The target is the quinol monooxygenase YgiN from Flavobacteriaceae.

Target sequence: MKKTIIAHFNVKEAKTTAFLKITKALVKDSNTEIGCITYRFFKEIDRENNYVIYEKYDNESAIEIHNNSKHFQRFIEAVPALLTKEPIIEIF

Starting nanobody, numbered sequentially along the chain: QVQLVESGGGLVQAGDSLRLSCAASGRTVFFIELGWFRQAPGKERERVASINGIDGSTDYADSVKGRFTISRDNAKRTLYLQMNTLKPEDTAVYYCAARSLLGRDYWGQGTQVTVSS

The predicted pose of the binder on its target:
């Protein structure tokens, strides 16, 4: 069954450039994954330092592949220092 | 905002099996590590088993290796501990714990497991 994930991030103002760099790399590599239907990165226009990643996968196995990928693990390792608060994850 | 609630404890005979569950409720937070701890009367709390929230790798205390299995169901936001071949020395209050991406720790209130001879 197809799955949609929406992840919300609030980024430290001084860390915006670093966040954009690691996240753009994540997006590029995630879109090469065989079960990844879409992986898109957005900025919320009227909300300072708020970003969203919209992800869609063929099934749960595709999500496991993504979570075990080197590009995702690099992102997870780097991103905590860049955030003001815990990301909010929505799964549909 | 996030609550962890254990269930599945009880009184059993030596050699029996039990499965503990830990349900997360409230706001969905990304956990990088989840685990089970236990505290027997008069003893310090000890780690029983853990699972890495990212790659799914597991680790076990020597005293339970081969008998206990930790697992999770992300869709149900539930952590499990399958406890086989239970011994009286496994008697303890069992706690579920999780660590968030930013390093905050969450603990359940505990569930009693009692194993009689």
């Amino acid at each position: 069954m197809k799955k949609t994930i929406i992840a919300h991030f609030n980024v430290k103002e001084a860390k915006t450039t670093a966040f954009l760099k690691i996240t753009k790399a994540l997006v590029k590599d995630s879109n090469t994954e065989i079960g990844c239907i879409t992986y898109r990165f957005f900025k919320e226009i009227d909300r300072e330092n708020n970003y969203v990643i919209y992800e869609k996968y063929d099934n749960e196995s595709a999500i496991e592949i993504h979570n075990n990928s080197k590009h995702f693990q690099r992102f997870i390792e780097a991103v905590p220092a860049l955030l003001t608060k815990e990301p909010i994850i929505e799964i549909f | 905002q996030v609550q962890l609630v254990e269930s599945g404890g009880g009184l059993v005979q030596a050699g029996d099996s039990l499965r503990l569950s830990c349900a997360a409720s409230g706001r969905t937070v990304f956990f990088i590590e989840l685990g089970w701890f236990r505290q027997a009367p008069g003893k310090e709390r000890e780690r029983v088993a853990s699972i890495n929230g990212i790659d799914g790798s597991t680790d076990y205390a020597d005293s339970v290796k081969g008998r206990f299995t930790i697992s999770r169901d992300n869709a149900k936001r539930t952590l499990y501990l399958q406890m086989n071949t239970l011994k009286p020395e496994d008697t303890a209050v069992y706690y579920c714990a999780a660590r968030s991406l930013l390093g905050r720790d969450y603990w359940g209130q505990g569930t009693q497991v009692t194993v009689s001879s």

All structures and effects described here come from computation, with none measured by experiment.

## Candidate 1: CDR2 and CDR3

Given asparagine in place of Asp55 and valine in place of Leu101, predicted binding drops relative to the starting design. Binder Asp55 only grazes target Asn68 and Gln73, whereas Leu101 rests against target Ile76, Pro80 and Pro87. Valine may be too short for that nonpolar patch, but the variant cannot be placed reliably, so neither mutation can be singled out.

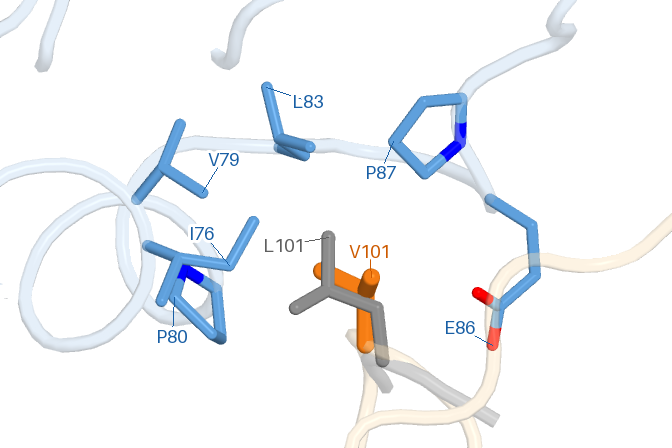
Valine in place of Leu101 near target Ile76, Pro80 and Pro87, with the old side chain gray, the new one orange and target residues blue. Throughout, dashed lines are the polar contacts of just the one model drawn; only those that persist from model to model count as bonds in the text.

## Candidate 2: CDR1 and CDR3

The binder bearing tryptophan in place of Phe30 and tyrosine in place of Leu102 is predicted to stick far worse than the running best. Phe30 meets target Phe72 and Ile76. Leu102 lies along target Pro80, Lys85 and Glu86, with a backbone hydrogen bond to Glu86. Both replacements add bulk and might crowd the interface, though there is no dependable model of the new complex to show it.

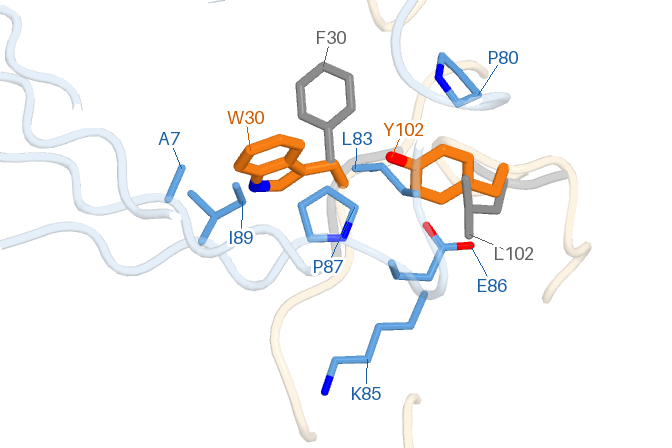
Tryptophan in place of Phe30 and tyrosine in place of Leu102, laid onto the earlier pose near target Pro80, Glu86 and Ile89.

## Candidate 3: CDR2 and CDR3

The computed outcome for serine in place of Asp55 and isoleucine in place of Leu101 is a large loss against the running best. The binder's position becomes uncertain. Isoleucine is as large as leucine but branches closer to the backbone, so if position 101 is responsible, shape matters against target Ile76, Pro80 and Pro87.

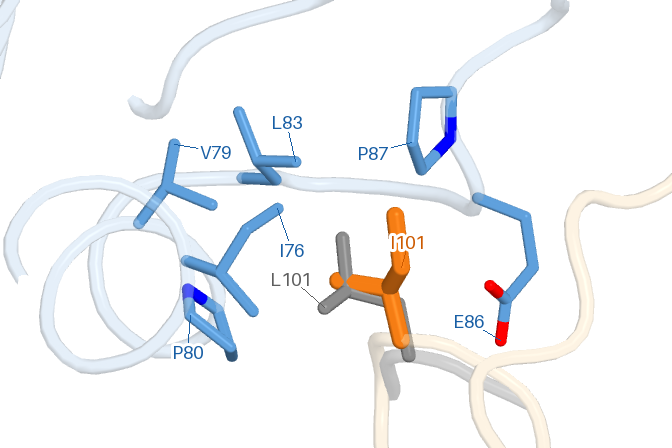
Isoleucine in place of Leu101, with target Ile76, Pro80 and Pro87.

## Candidate 4: CDR1 and CDR3

With methionine in place of Phe30 and glutamine in place of Leu102, predicted binding strength is far lower than for the running best. No trustworthy arrangement emerges. Methionine removes the ring facing target Phe72, and glutamine brings a polar amide to the site beside target Pro80; either could be costly.

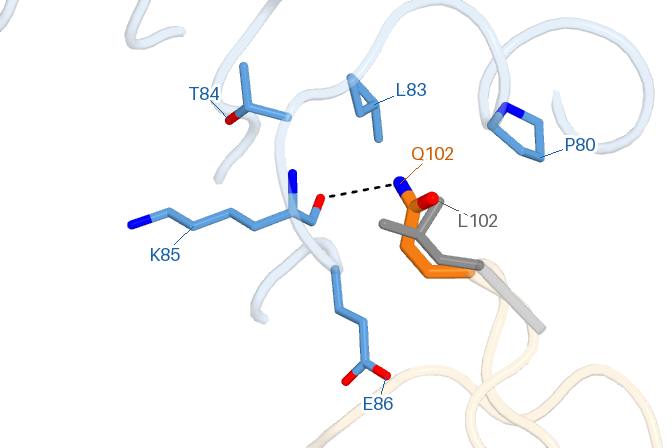
Glutamine in place of Leu102, with target Pro80, Lys85 and Glu86.

## Candidate 5: CDR1

Given isoleucine in place of Val29, predicted binding rises. Valine scarcely reaches target Glu86, while isoleucine, one carbon longer, settles against it. Glutamate has a nonpolar stem beneath its charged tip, and the added carbon plausibly covers some of it. This mutation comes alone, so it earns the credit, and Ile29 enters the running best.

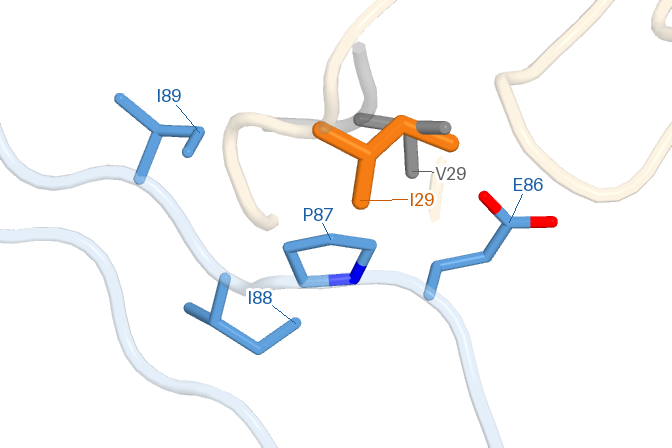
Isoleucine in place of Val29, with target Glu86 through Ile89.

## Candidate 6: CDR1 and CDR3

The binder bearing aspartate in place of Phe30 and glycine in place of Ser100 is expected to stick far worse than the running best. Its placement is unresolved, but the chemistry suggests two problems. Aspartate offers a charge to the nonpolar ring of target Phe72, and glycine lacks the hydroxyl with which Ser100 can hydrogen-bond to target Glu86.

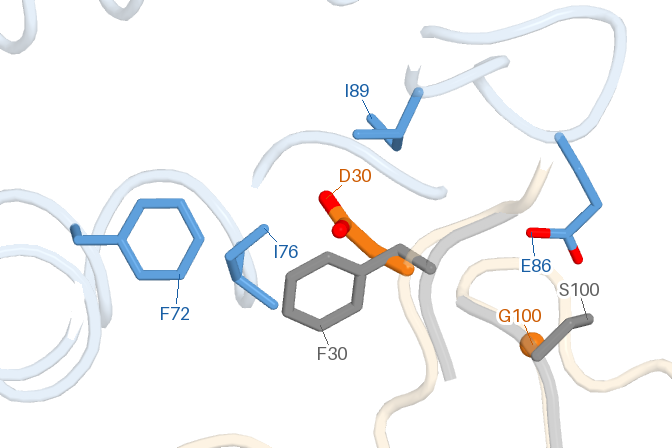
Aspartate in place of Phe30 and glycine in place of Ser100, with target Phe72 and Glu86.

## Candidate 7: CDR1 and CDR3

The predicted outcome for tyrosine in place of Phe30 and methionine in place of Leu102 is a gain over the running best. By now Phe30 engages only target Phe72; tyrosine also reaches target Ile76, Pro87 and Ile89, spanning helix, loop and strand. Met102 keeps leucine's current contacts with target Pro80, Leu83, Lys85 and Glu86, including the backbone hydrogen bond, while binder Leu101 loses its own backbone bond to Glu86. Tyrosine's wider reach is the likelier explanation, although it is not isolated. Both mutations carry forward.

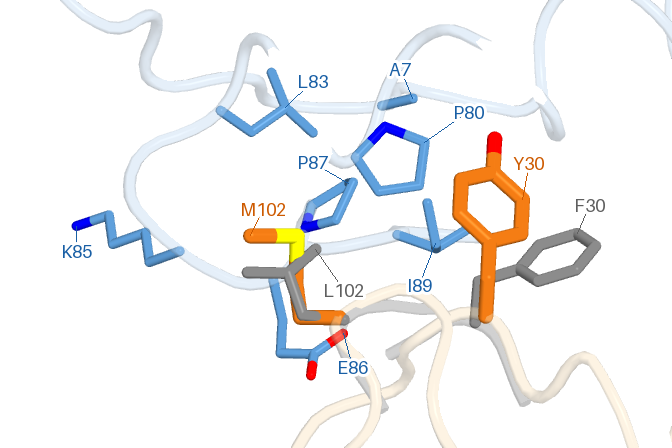
Tyrosine in place of Phe30 and methionine in place of Leu102, with target Pro80, Glu86, Pro87 and Ile89.

## Candidate 8: CDR1 and CDR3

With arginine in place of Thr28 and leucine in place of Met102, modelled binding strength is about level with the running best. Arginine keeps threonine's contact with target Ile89 and extends to target Ile91. The hydrogen bond between the backbones of binder residue 28 and Ile89 survives, as it needs no particular side chain. Leu102 gives up target Leu83, while binder Leu101 regains its backbone bond to target Glu86. These shifts may be minor or may cancel, and neither mutation is kept.

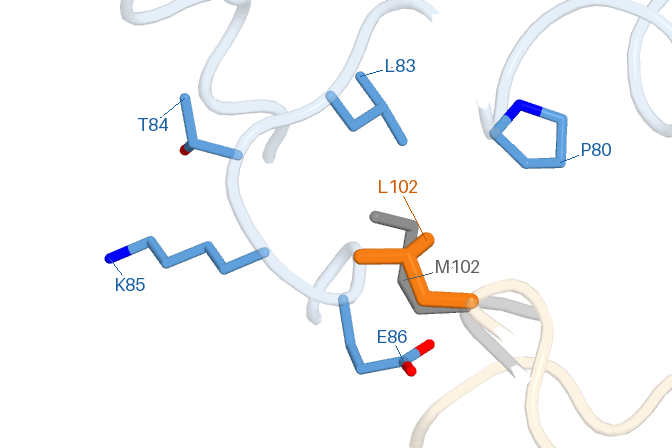
Leucine in place of Met102, with target Pro80, Leu83, Lys85 and Glu86.

## Candidate 9: CDR1 and CDR2

Given leucine in place of Ile32 and threonine in place of Asp55, computed binding rises. Position 32 only brushes target Ile76 before and after. Thr55, however, sits against target Asn68, which aspartate hardly reached, and binder Ile54 gains contact with target Asn67. A compact, uncharged side chain may let CDR2 settle closer to this helix, though Leu32 could help indirectly. Both mutations join the running best.

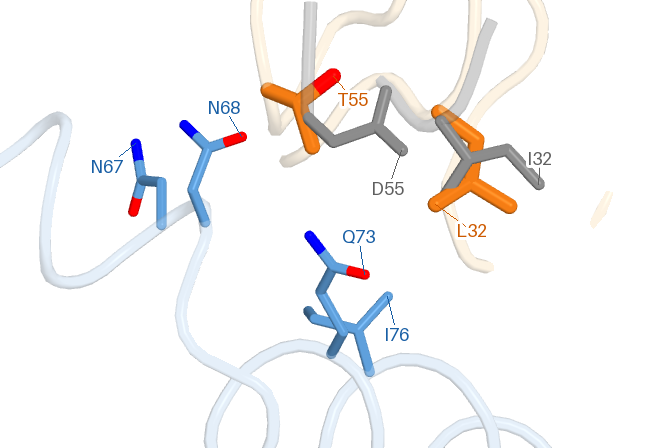
Leucine in place of Ile32 and threonine in place of Asp55, with target Asn67, Asn68 and Ile76.

## Candidate 10: CDR1 and CDR3

The binder bearing phenylalanine in place of Tyr30 and asparagine in place of Ser100 is predicted to stick far worse than the running best. Phenylalanine holds target Phe72 but loses target Pro87 and Ile89. Asn100 retains the hydrogen bond to target Glu86 and lies against it, and binder Tyr106 also bonds to Glu86. Meanwhile, binder Ile54 leaves target Asn67 and Phe72, and Thr55 leaves target Asn68. Extra bonding to Glu86 apparently cannot make up for a looser fit elsewhere.

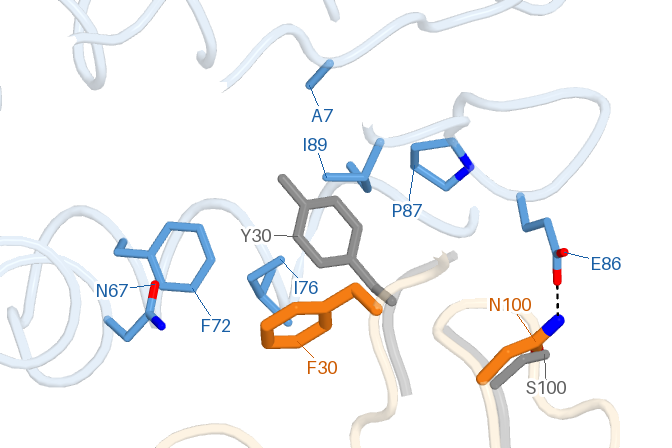
Phenylalanine in place of Tyr30 and asparagine in place of Ser100, with target Phe72, Glu86, Pro87 and Ile89.

## Candidate 11: CDR2 and CDR3

The modelled outcome for serine in place of Thr55 and methionine in place of Leu101 is a loss against the running best. Serine, lacking threonine's methyl group, trades a firm contact with target Asn68 for glancing ones with Asn68 and Gln73. Met101 keeps target Ile76, Pro80 and Pro87 and adds Val79. The cost may lie in the missing methyl or in ordering a more flexible methionine.

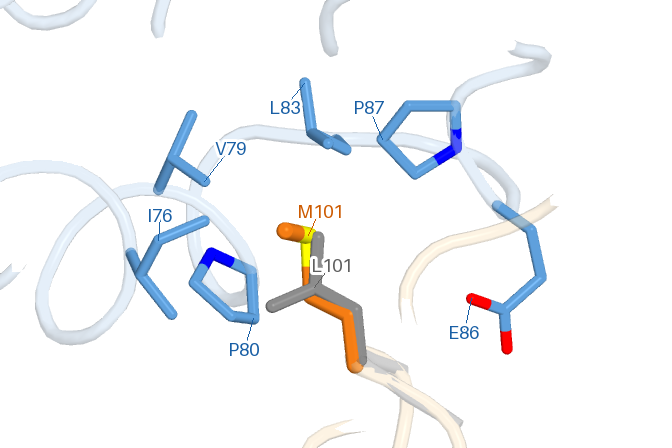
Methionine in place of Leu101, with target Ile76, Val79, Pro80 and Pro87.

## Candidate 12: CDR1

With valine in place of Ile29, predicted binding strength is far lower than for the running best. Isoleucine lies snugly on target Glu86, while valine merely skims target Glu86, Pro87 and Ile89. Binder Tyr30 picks up target Ile76, but Ile54 and Thr55 lose target Asn67 and Asn68, respectively. Removing one carbon in CDR1 thus disturbs CDR2, suggesting that Ile29 helps seat the whole binder.

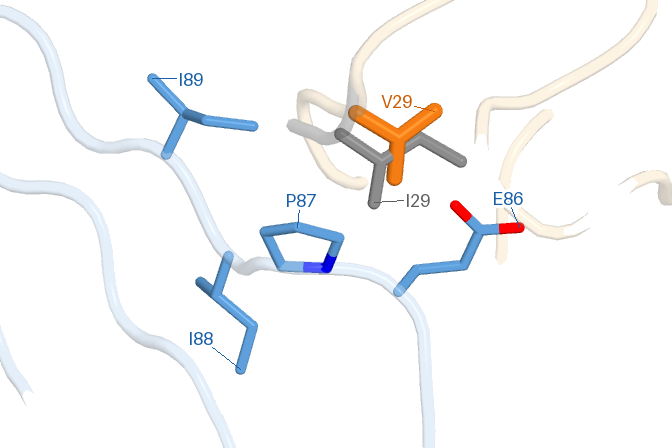
Valine in place of Ile29, with target Glu86, Pro87 and Ile89.

## Candidate 13: CDR3

Given phenylalanine in place of Leu101 and aspartate in place of Gly103, predicted binding drops sharply. The ring adds target Val79 and Leu83 to leucine's contacts, but binder Tyr30 loses target Phe72. Gly103 is marginally in touch with target Glu86, and aspartate finds no lasting partner. The ring may wedge the surfaces apart, or the new negative charge may be repelled by Glu86.

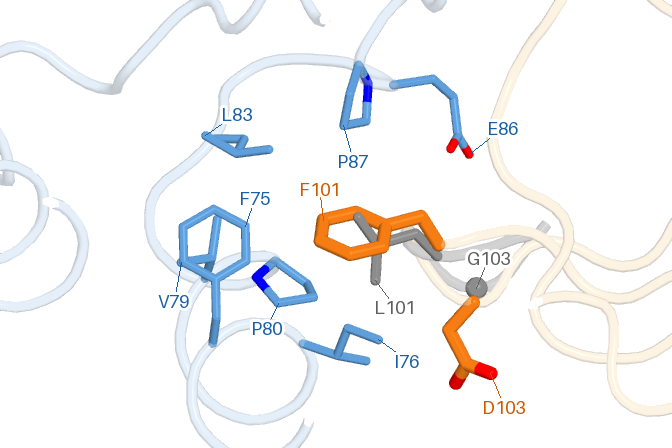
Phenylalanine in place of Leu101 and aspartate in place of Gly103, with target Val79, Leu83 and Glu86.

## Candidate 14: CDR2 and CDR3

The binder bearing aspartate in place of both Ile54 and Ser100 is expected to stick far worse than the running best. Ile54 leans on target Asn67 and Phe72, and Ser100 hydrogen-bonds to target Glu86. The variant has no well-defined docking position. Plausibly, one aspartate spoils a nonpolar contact, while the other sets a negative charge against a glutamate.

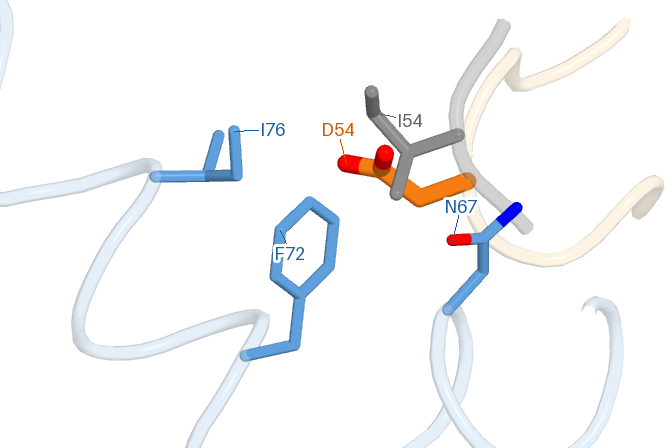
Aspartate in place of Ile54, laid onto the earlier pose near target Asn67, Phe72 and Ile76.

## Candidate 15: CDR1

The computed outcome for leucine in place of Arg27 is roughly a wash against the running best. Both side chains rest on target Ile88. This suggests that arginine serves here through its hydrocarbon stem and that its charge is dispensable. Arg27 stays.

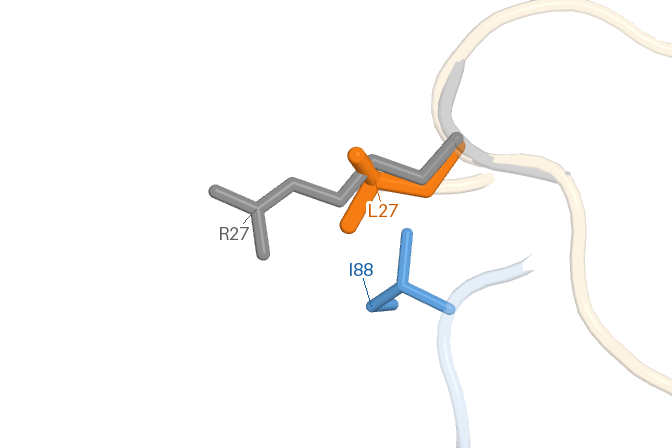
Leucine in place of Arg27, with target Ile88.

## Candidate 16: CDR2 and CDR3

With valine in place of Ile54 and phenylalanine in place of Met102, modelled binding strength is far lower than for the running best. The shorter valine keeps target Phe72 but loses target Asn67. Phe102 preserves methionine's contacts and adds target Thr84. Binder Tyr30 exchanges target Pro87 for Ile76, and Leu101 regains its backbone bond to target Glu86. A weaker hold on the helix or a shift imposed by the ring could explain the result.

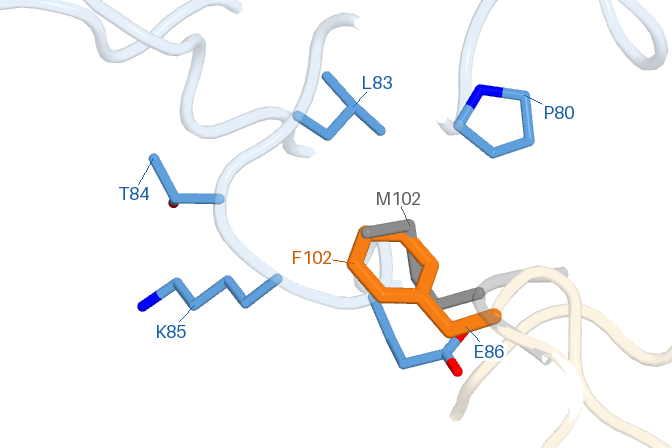
Phenylalanine in place of Met102, with target Pro80 and Leu83 through Glu86.

## Candidate 17: CDR2 and CDR3

Given serine in place of Thr55 and tyrosine in place of Arg104, predicted binding drops. Position 104 stays at the fringe of target Glu86, though it loses a charge that could attract that residue. Serine again loosens the contact with target Asn68, while binder Ile54 loses target Asn67 and Tyr30 gains target Ile76. The repeated loosening points to a role for threonine's methyl group, without isolating it.

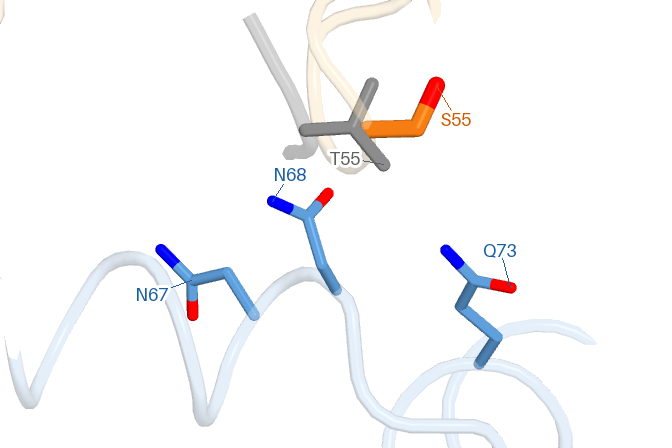
Serine in place of Thr55, with target Asn67, Asn68 and Gln73.

## Candidate 18: CDR1 and CDR2

The binder bearing tyrosine in place of Thr28 and leucine in place of Thr55 is predicted to stick worse than the running best. Tyr28 preserves both the contact and the backbone bond with target Ile89 and adds Ile91. Leu55 keeps target Asn68 and adds Gln73. The contacts do not explain the loss, though leucine may be a poor partner for these polar amides.

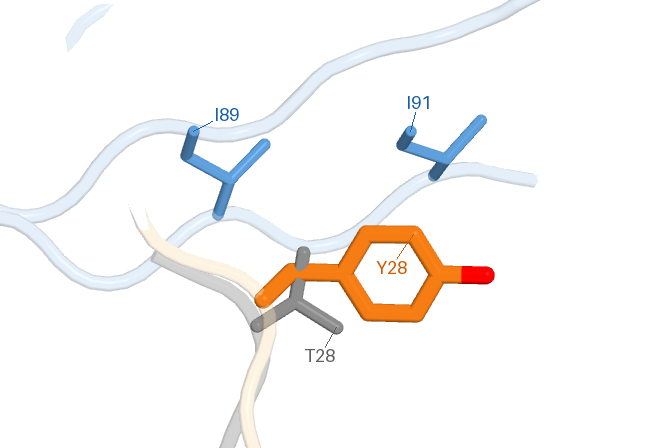
Tyrosine in place of Thr28, with target Ile89 and Ile91.

## Candidate 19: CDR2 and CDR3

The predicted outcome for histidine in place of both Thr55 and Leu101 is a large loss against the running best. No reliable complex can be modelled. A polar ring may suit the patch of target Ile76, Pro80 and Pro87 poorly, and may be too bulky beside target Asn68.

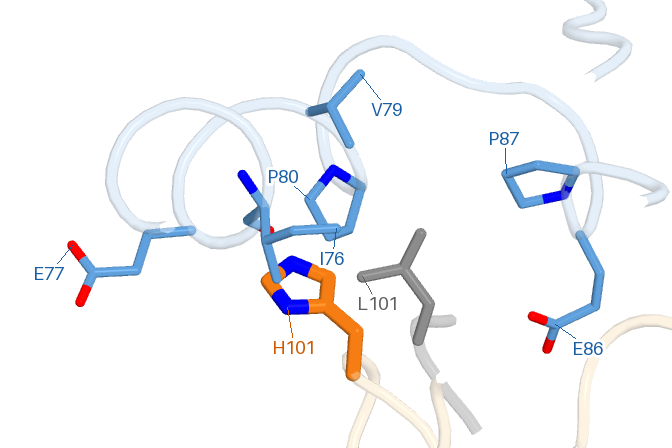
Histidine in place of Leu101, laid onto the earlier pose near target Ile76, Pro80 and Pro87.

## The final design

Candidate 9 is the overall best. It differs from the start by carrying Ile29, Tyr30, Leu32, Thr55 and Met102. It is predicted to bind far better than the starting design, and its interface is modelled with confidence.

Final sequence: QVQLVESGGGLVQAGDSLRLSCAASGRTIYFLELGWFRQAPGKERERVASINGITGSTDYADSVKGRFTISRDNAKRTLYLQMNTLKPEDTAVYYCAARSLMGRDYWGQGTQVTVSS

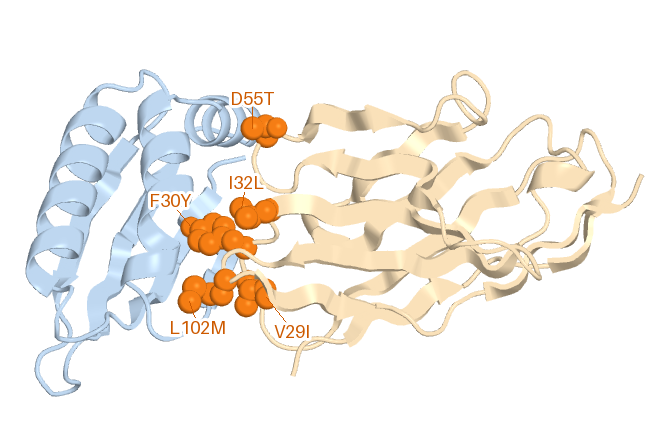
The final complex, with the target pale blue, the binder pale orange and side chains that differ from the start as orange spheres.

## What this target asks of a binder

The predictions favor a close, largely nonpolar fit across the target's helical surface and the loop and strand around Glu86. In CDR1, the clearest preference is isoleucine over valine at position 29, against target Glu86. Tyrosine is favored at 30, spanning target Phe72, Pro87 and Ile89. Position 27 accepts arginine or leucine against target Ile88, and position 28 keeps its backbone bond to target Ile89 with each side chain tried.

In CDR2, the predictions favor isoleucine at 54, against target Asn67 and Phe72, and compact threonine at 55, against target Asn68. In CDR3, they favor serine at 100 to hydrogen-bond with target Glu86, and leucine at 101 for target Ile76, Pro80 and Pro87. Position 102 suits methionine or leucine, lying along the target loop with its backbone bonded to Glu86.

The predictions discourage aspartate near target Glu86 or Phe72, shorter side chains at binder positions 29, 54 and 55, and rings at 101 or 102. Apart from position 29, these warnings rest on paired mutations and are less certain. Extra contacts alone are a poor guide: the favored designs keep all three binder loops seated on the target together.